# A helical minibinder against ribosome-binding factor A

The surface our binder covers is a patchwork of helices, strands and loops on ribosome-binding factor A from Carboxydothermus hydrogenoformans. The binder has 64 residues, arranged as two helices joined by a loop. Every structure and binding effect here is computed rather than measured, and would take experiments to confirm.

Target sequence: MRVLASHKHERTAQAIKEAVAAIISREVKDPRLGFVSVTKVDLARDLSQAKIYISVYGSEEDKKNSFIALNSAKGFIKGELASRVRLRIMPELYFVEDPSIEYGARIMEILEGLKKEAGENESES

Starting binder: SEEERRRREELLRRLRVFLERLRRAYELVDSIPISAEERRRVKEELREIIEEAEAKIENLEEQQ

Predicted starting complex, target first:
């Protein structure tokens, strides 16, 4: 029984992650929203809140604008989520920056290597 | 509106540059001295991001 309850919680969190990602990519039309990915969803066990972890590609300005857009669209996202995932209650959504450096740091290291290969580094050898 | 069109065109331009850099990074991963397992994981992740960027570009282009 505990194993089944744990799997249900994990499946619910995954369903929210997939639904929110689809809503953001296809239904949120705010021009302040850049290119973002939903990397993780932490769902409270009582369903009171869900932290939606967001990775934003681009500058700090792109990040700020994207979070403004996401927070502005929160009500719309909740409405769409309700029609896509069966939930006993609708959790409060919190859009948070992904603190993981694994994803961002790895990509940035590769991109920095690409810059050096292209000779984009200043003149010096 | 004109402002929305301008913002969409600018996002497209930046995203195309980003996509080009991702594709280049994908090619360069083969020359980085990392384990085969790490190489496989990085390439798969880059491929996923590349596909997402391509889809976003197509979606923005359809709005023009």
């Amino acid at each position: 029984m505990r194993v089944l309850a744990s799997h249900k919680h994990e499946r619910t969190a995954q369903a929210i992650k997939e639904a929110v990602a689809a809503i953001i990519s296809r239904e949120v039309k705010d021009p302040r929203l850049g290119f973002v990915s939903v990397t993780k969803v932490d769902l409270a066990r009582d369903l009171s809140q869900a932290k939606i972890y967001i990775s934003v590609y681009g500058s700090e300005e792109d990040k700020k604008n994207s979070f403004i857009a996401l927070n502005s669209a929160k009500g719309f996202i909740k409405g769409e989520l309700a029609s896509r995932v069966r939930l006993r209650i609708m959790p409060e959504l919190y859009f948070v920056e992904d603190p993981s450096i694994e994803y961002g740091a790895r990509i940035m290291e590769i991109l920095e290597g690409l810059k050096k290969e292209a000779g984009e580094n200043e003149s010096e050898s | 509106s004109e402002e929305e069109r301008r913002r969409r065109e600018e996002l497209l331009r930046r995203l195309r540059v980003f996509l080009e850099r991702l594709r280049r990074a994908y090619e360069l991963v083969d020359s980085i001295p990392i384990s085969a397992e790490e190489r496989r994981r990085v390439k798969e992740e880059l491929r996923e991001i590349i596909e997402e960027a391509e889809a976003k570009i197509e979606n923005l282009e359809e709005q023009q």

All mutations are in the binder, and each mutant is built on the running best and compared with it. We begin with a design that the modelling cannot place reliably on the target.

## L28->N + A53->Q

For the L28->N + A53->Q mutant, the interface is predicted to be weaker. Both helices trade a nonpolar side chain for an amide, but with no dependable pose before or after, contacts cannot tell us why.

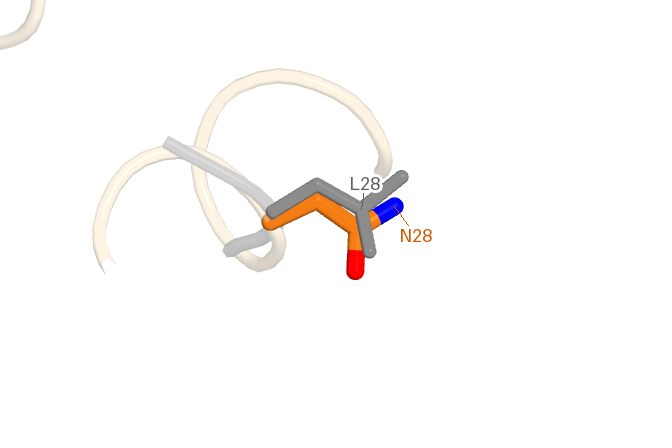
L28->N, old binder overlaid on the new pose, with old side chain gray, new orange, and no target residue (otherwise blue) near enough to draw. Dashes in these pictures mark polar contacts in a single prediction; the discussion ignores those that don't recur across predictions.

## R7->Q + L11->M

Between the running best and R7->Q + L11->M, the better predicted binder is the running best. The first helix loses a positive charge and swaps leucine for flexible methionine, and its placement stays uncertain.

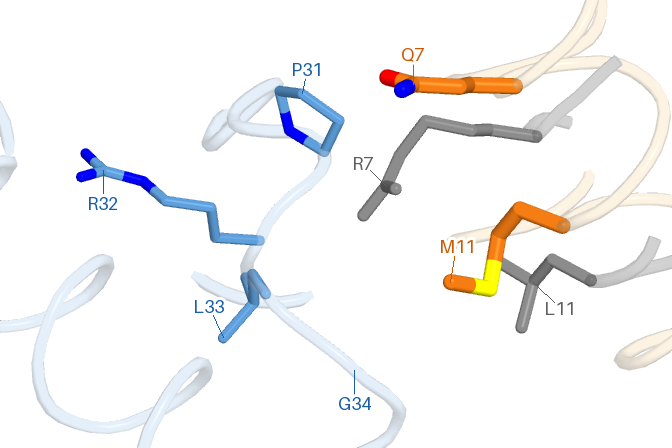
R7->Q + L11->M with target P31, R32, L33 and G34.

## A25->G

With A25->G, predicted association seems to hold. Removing this methyl group from the first helix does nothing to settle the pose, and we keep the starting design.

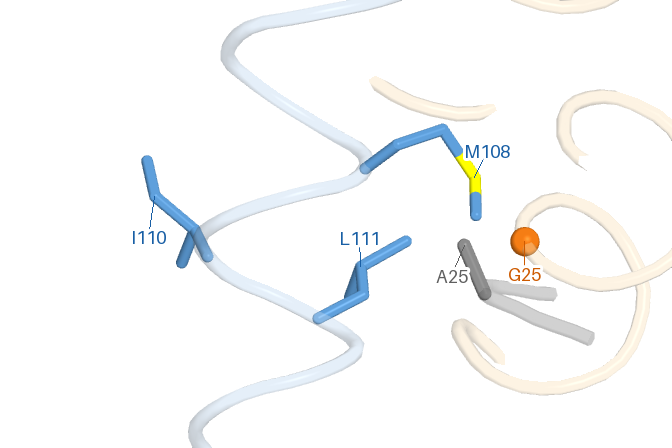
A25->G with target M108, I110 and L111.

## R7->L + K56->V

R7->L + K56->V makes the design bind worse in the model. Each helix exchanges a positive charge for a hydrophobic group, with no trustworthy contacts to interpret.

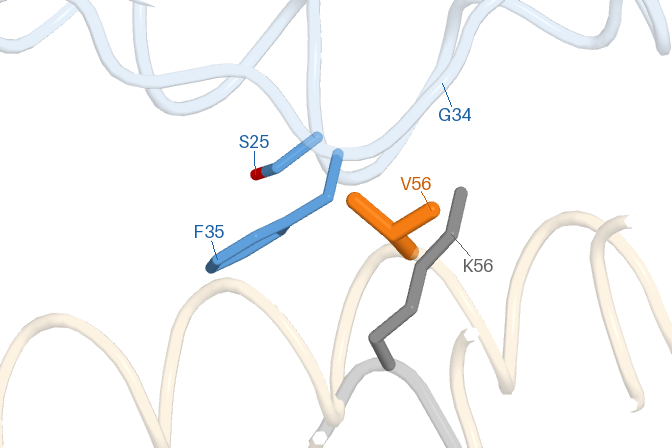
K56->V with target S25, G34 and F35.

## F18->V + E52->Y

Computed for F18->V + E52->Y: weaker binding. The first helix gives up an aromatic ring and the second gains one in place of an acid. The pose remains unresolved.

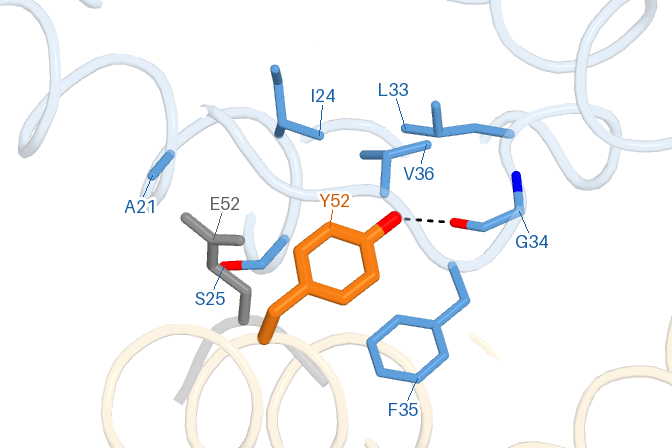
E52->Y, old binder overlaid, with target A21, I24, S25 and L33 through V36.

## L15->E + E45->L

For L15->E + E45->L, the modelled interface is poorer. Leucine and glutamate trade places between the helices, preserving composition, but we cannot say where either sits against the target.

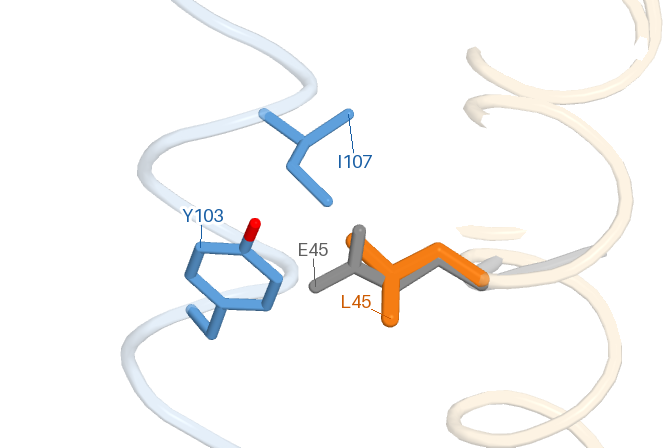
E45->L, old binder overlaid, with target Y103 and I107.

## V42->Y + I49->F

Set V42->Y + I49->F beside the running best, and the prediction prefers the running best. Two branched side chains on the second helix become larger rings, without anchoring the binder.

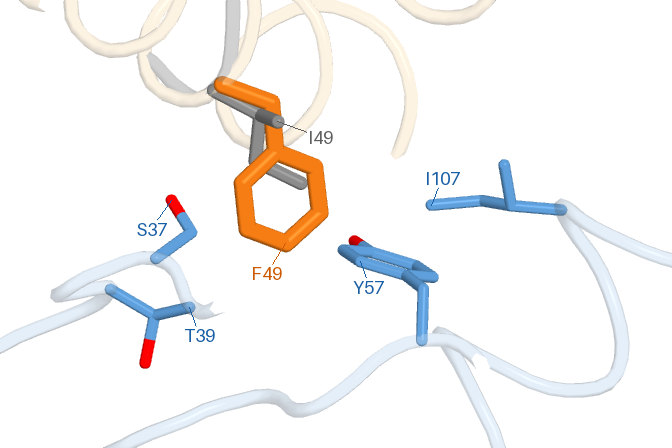
I49->F, old binder overlaid, with target S37, T39, Y57 and I107.

## A25->M + E52->V

With A25->M + E52->V, computed association seems to deteriorate. Both positions become more hydrophobic, yet no convincing pose emerges, and we cannot divide the blame.

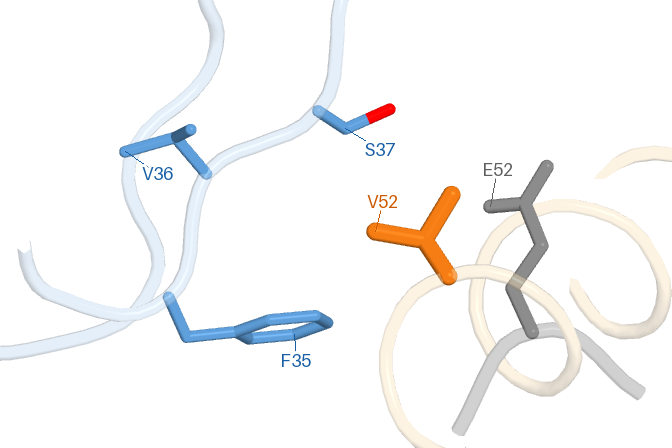
E52->V with target F35, V36 and S37.

## E38->K

E38->K makes the binder's predicted hold weaker. It reverses a charge early in the second helix. Electrostatics could be responsible, but the placement is too uncertain to say. Our running best is still the starting design.

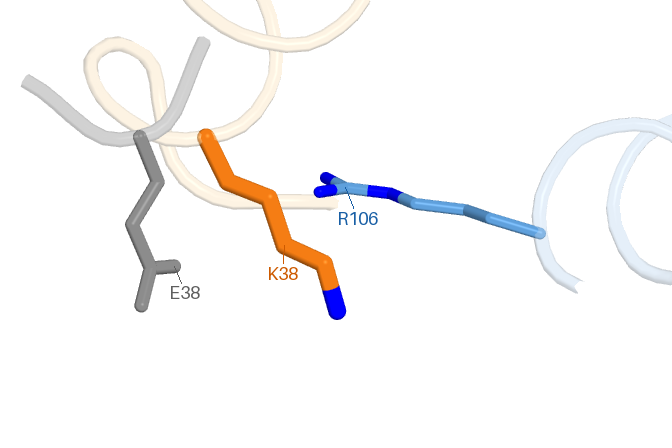
E38->K with target R106.

## E4->D + E48->D

Computed for E4->D + E48->D: tighter binding. Each acid keeps its charge and loses one methylene, and now we have a pose we can read. Binder D4, early in the first helix, rests against target P31, while D48, on the second, has no consistent partner. These contacts hardly explain the gain, and neither mutation can claim it alone. We carry both forward.

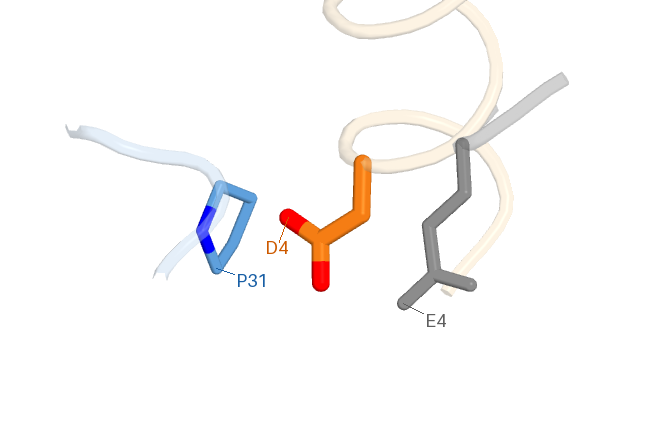
E4->D with target P31.

## L11->F + L28->M

For L11->F + L28->M, the interface is predicted to bind worse. In the running best, these first-helix leucines lie against target G34 and L114, respectively. In the mutant, the pose becomes unreliable. Perhaps these spots suit leucine's shape, which would also fit the earlier mutants with methionine at 11 or asparagine at 28, though each carried a second change.

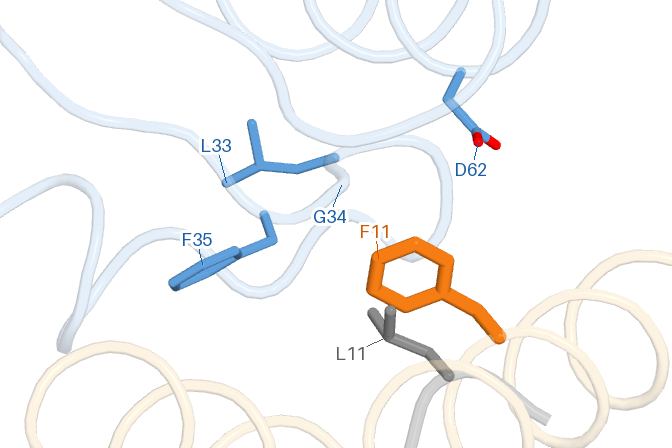
L11->F with target L33, G34, F35 and D62.

## L11->T + F18->L

Of the running best and L11->T + F18->L, the better predicted binder is the running best, by a wide margin. Both side chains shrink. Binder L11 had covered target G34, and binder F18 had nestled against target F35 and Y57. Now we lose the pose altogether. A smaller aliphatic group at 18, like the earlier valine, may replace that aromatic contact poorly, although neither is tested alone.

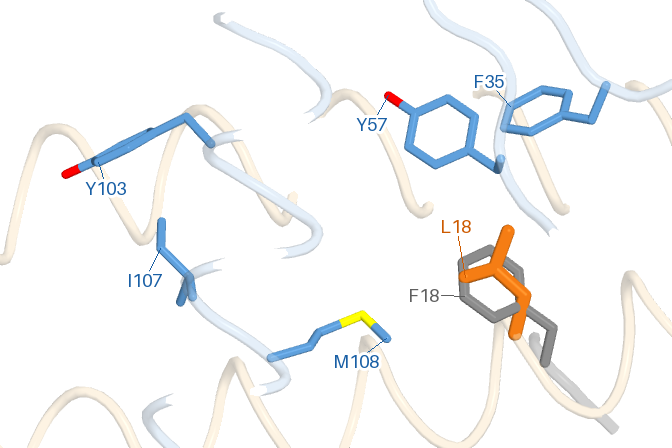
F18->L with target F35, Y57, Y103, I107 and M108.

## A55->K + K56->E

With A55->K + K56->E, modelled association deteriorates sharply. On the second helix, binder A55 had touched target R26, while binder K56 lay against target F35 and hydrogen-bonded to the backbone of L33 and G34. The mutant cannot be placed with confidence. Glutamate, like the earlier valine, cannot donate those bonds, and lysine at 55 may repel the target's arginine. Either could contribute.

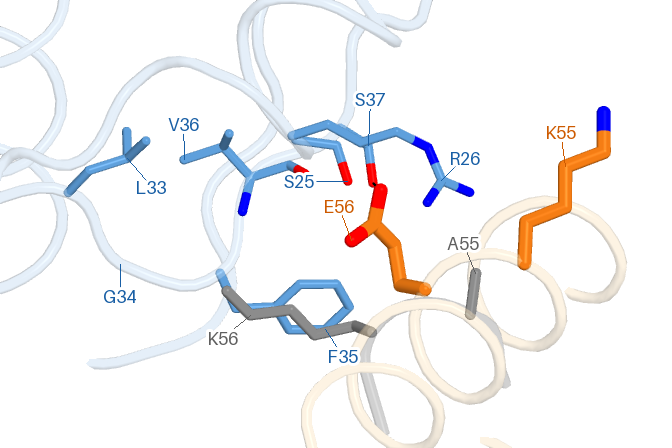
A55->K + K56->E with target S25, R26 and L33 through S37.

## E52->Q

E52->Q makes the design bind far better in the prediction. Binder E52, midway along the second helix, had leaned on target F35 and hydrogen-bonded to S37. Glutamine fits against target A21, F35 and S37, and hydrogen-bonds to the backbone of V38.

Why might this help? The amide is about the same size, but avoids burying a charge and can both donate and accept hydrogen bonds. Tyrosine and valine, tried earlier in pairs, also remove the charge but lack that amide.

Elsewhere, binder D48 gains a salt bridge with target K17. Binder N59 gains a hydrogen bond to the backbone of target R26 but stops packing against K29, and binder V42 leaves target I110. This mutant becomes the running best.

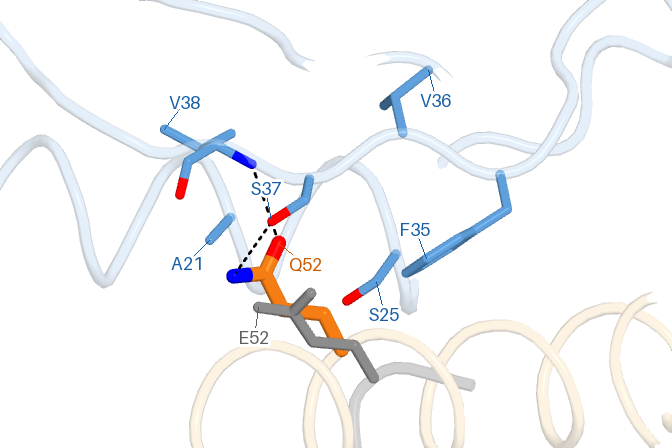
E52->Q with target A21, S25 and F35 through V38.

## R7->E

Computed for R7->E: essentially unaltered binding. Binder R7 only grazes target P31 and R32, and glutamate only grazes P31. Tolerating a charge reversal suggests a peripheral position, so the earlier losses involving R7 may owe more to the accompanying mutations. We keep arginine.

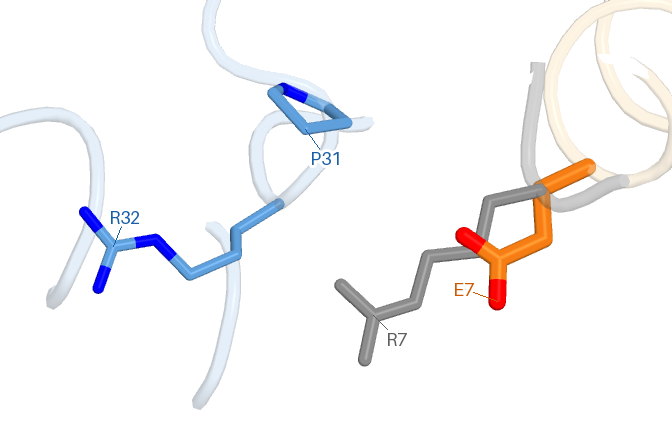
R7->E with target P31 and R32.

## R14->K + A53->F

For R14->K + A53->F, the predicted interface is much worse. Binder R14, on the first helix, had lain against target Y57 and formed a salt bridge with D62. Lysine does neither, touching F35 instead. On the second helix, binder A53 had contacted target F35 alone, whereas phenylalanine also reaches V36 and Y57.

But look at the neighbours: binder I49 and Q52 lose their packing against target F35, and binder K56 loses its bond to the L33 backbone. The ring may crowd this region, consistent with the earlier glutamine mutant at 53, though the lost salt bridge could matter too.

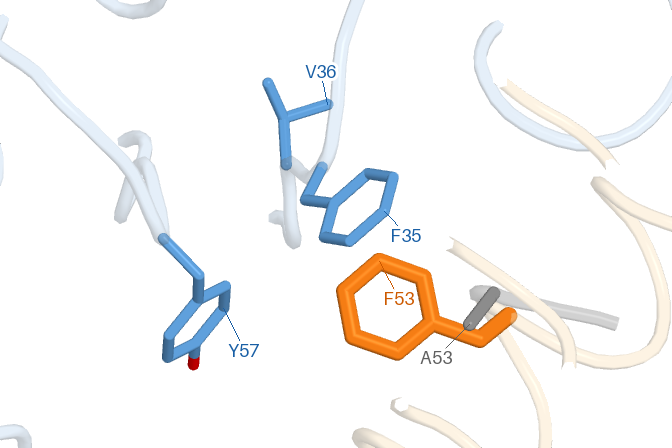
A53->F with target F35, V36 and Y57.

## A55->G + E62->A

Between the running best and A55->G + E62->A, the better predicted binder is the mutant. Binder A55 had packed against target S25 and R26, which glycine merely brushes. Binder E62, near the end of the second helix, had skimmed target K29, and alanine makes no lasting contact.

The gains appear further along that helix: binder V42 returns to target I110, and binder E45 forms a salt bridge with target R106. Trimming side chains may let the helix settle differently, but we cannot credit either mutation separately. We keep both.

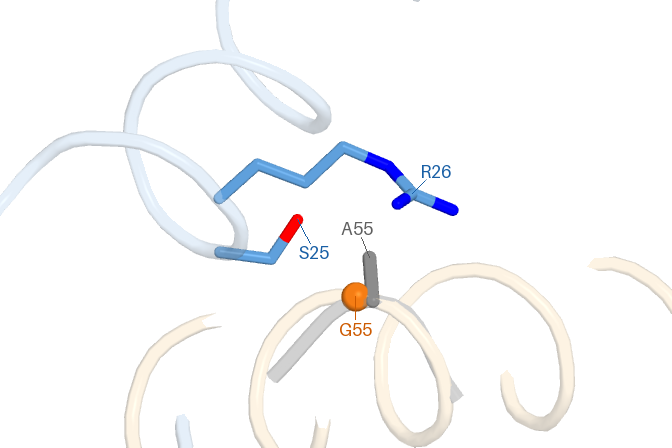
A55->G with target S25 and R26.

## What this target wants from a binder

Our overall best carries E4->D + E48->D + E52->Q + A55->G + E62->A. It is predicted to bind far better than the start, with a confidently modelled interface.

Final binder: SEEDRRRREELLRRLRVFLERLRRAYELVDSIPISAEERRRVKEELRDIIEQAEGKIENLEAQQ

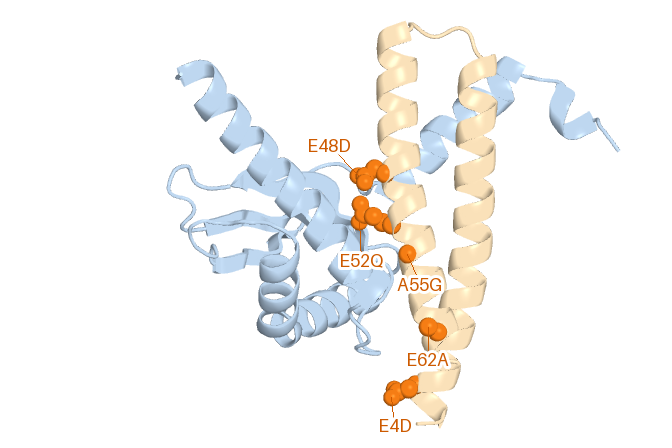
The final complex, target pale blue and binder pale orange, with side chains that differ from the start as orange spheres.

The predictions favor close, shape-matched packing around target F35, supplied by binder L15, F18, Q52, A53 and K56, with L11 against neighbouring G34. A second, largely hydrophobic patch, target Y103, I107, I110, L111 and L114, meets binder L22, A25, L28, I32, V42, L46 and I49, though the mutants tell us less about these.

The clearest single preference is glutamine over glutamate at binder position 52, reaching the backbone of target V38. Binder K56 and N59 also hydrogen-bond to the target's backbone. Complementary charges complete the modelled interface: binder R14 pairs with target D62, and binder E45, D48 and E58 pair with target R106, K17 and R26, respectively.

Beyond that, the evidence comes mostly from paired mutations and is tentative. The predictions favor leucine at binder positions 11 and 28, arginine at 14, an aromatic ring at 18, small residues at 53 and 55, and lysine at 56. They discourage lysine at 38, an acid at 52 or 56, and extra bulk beside target F35.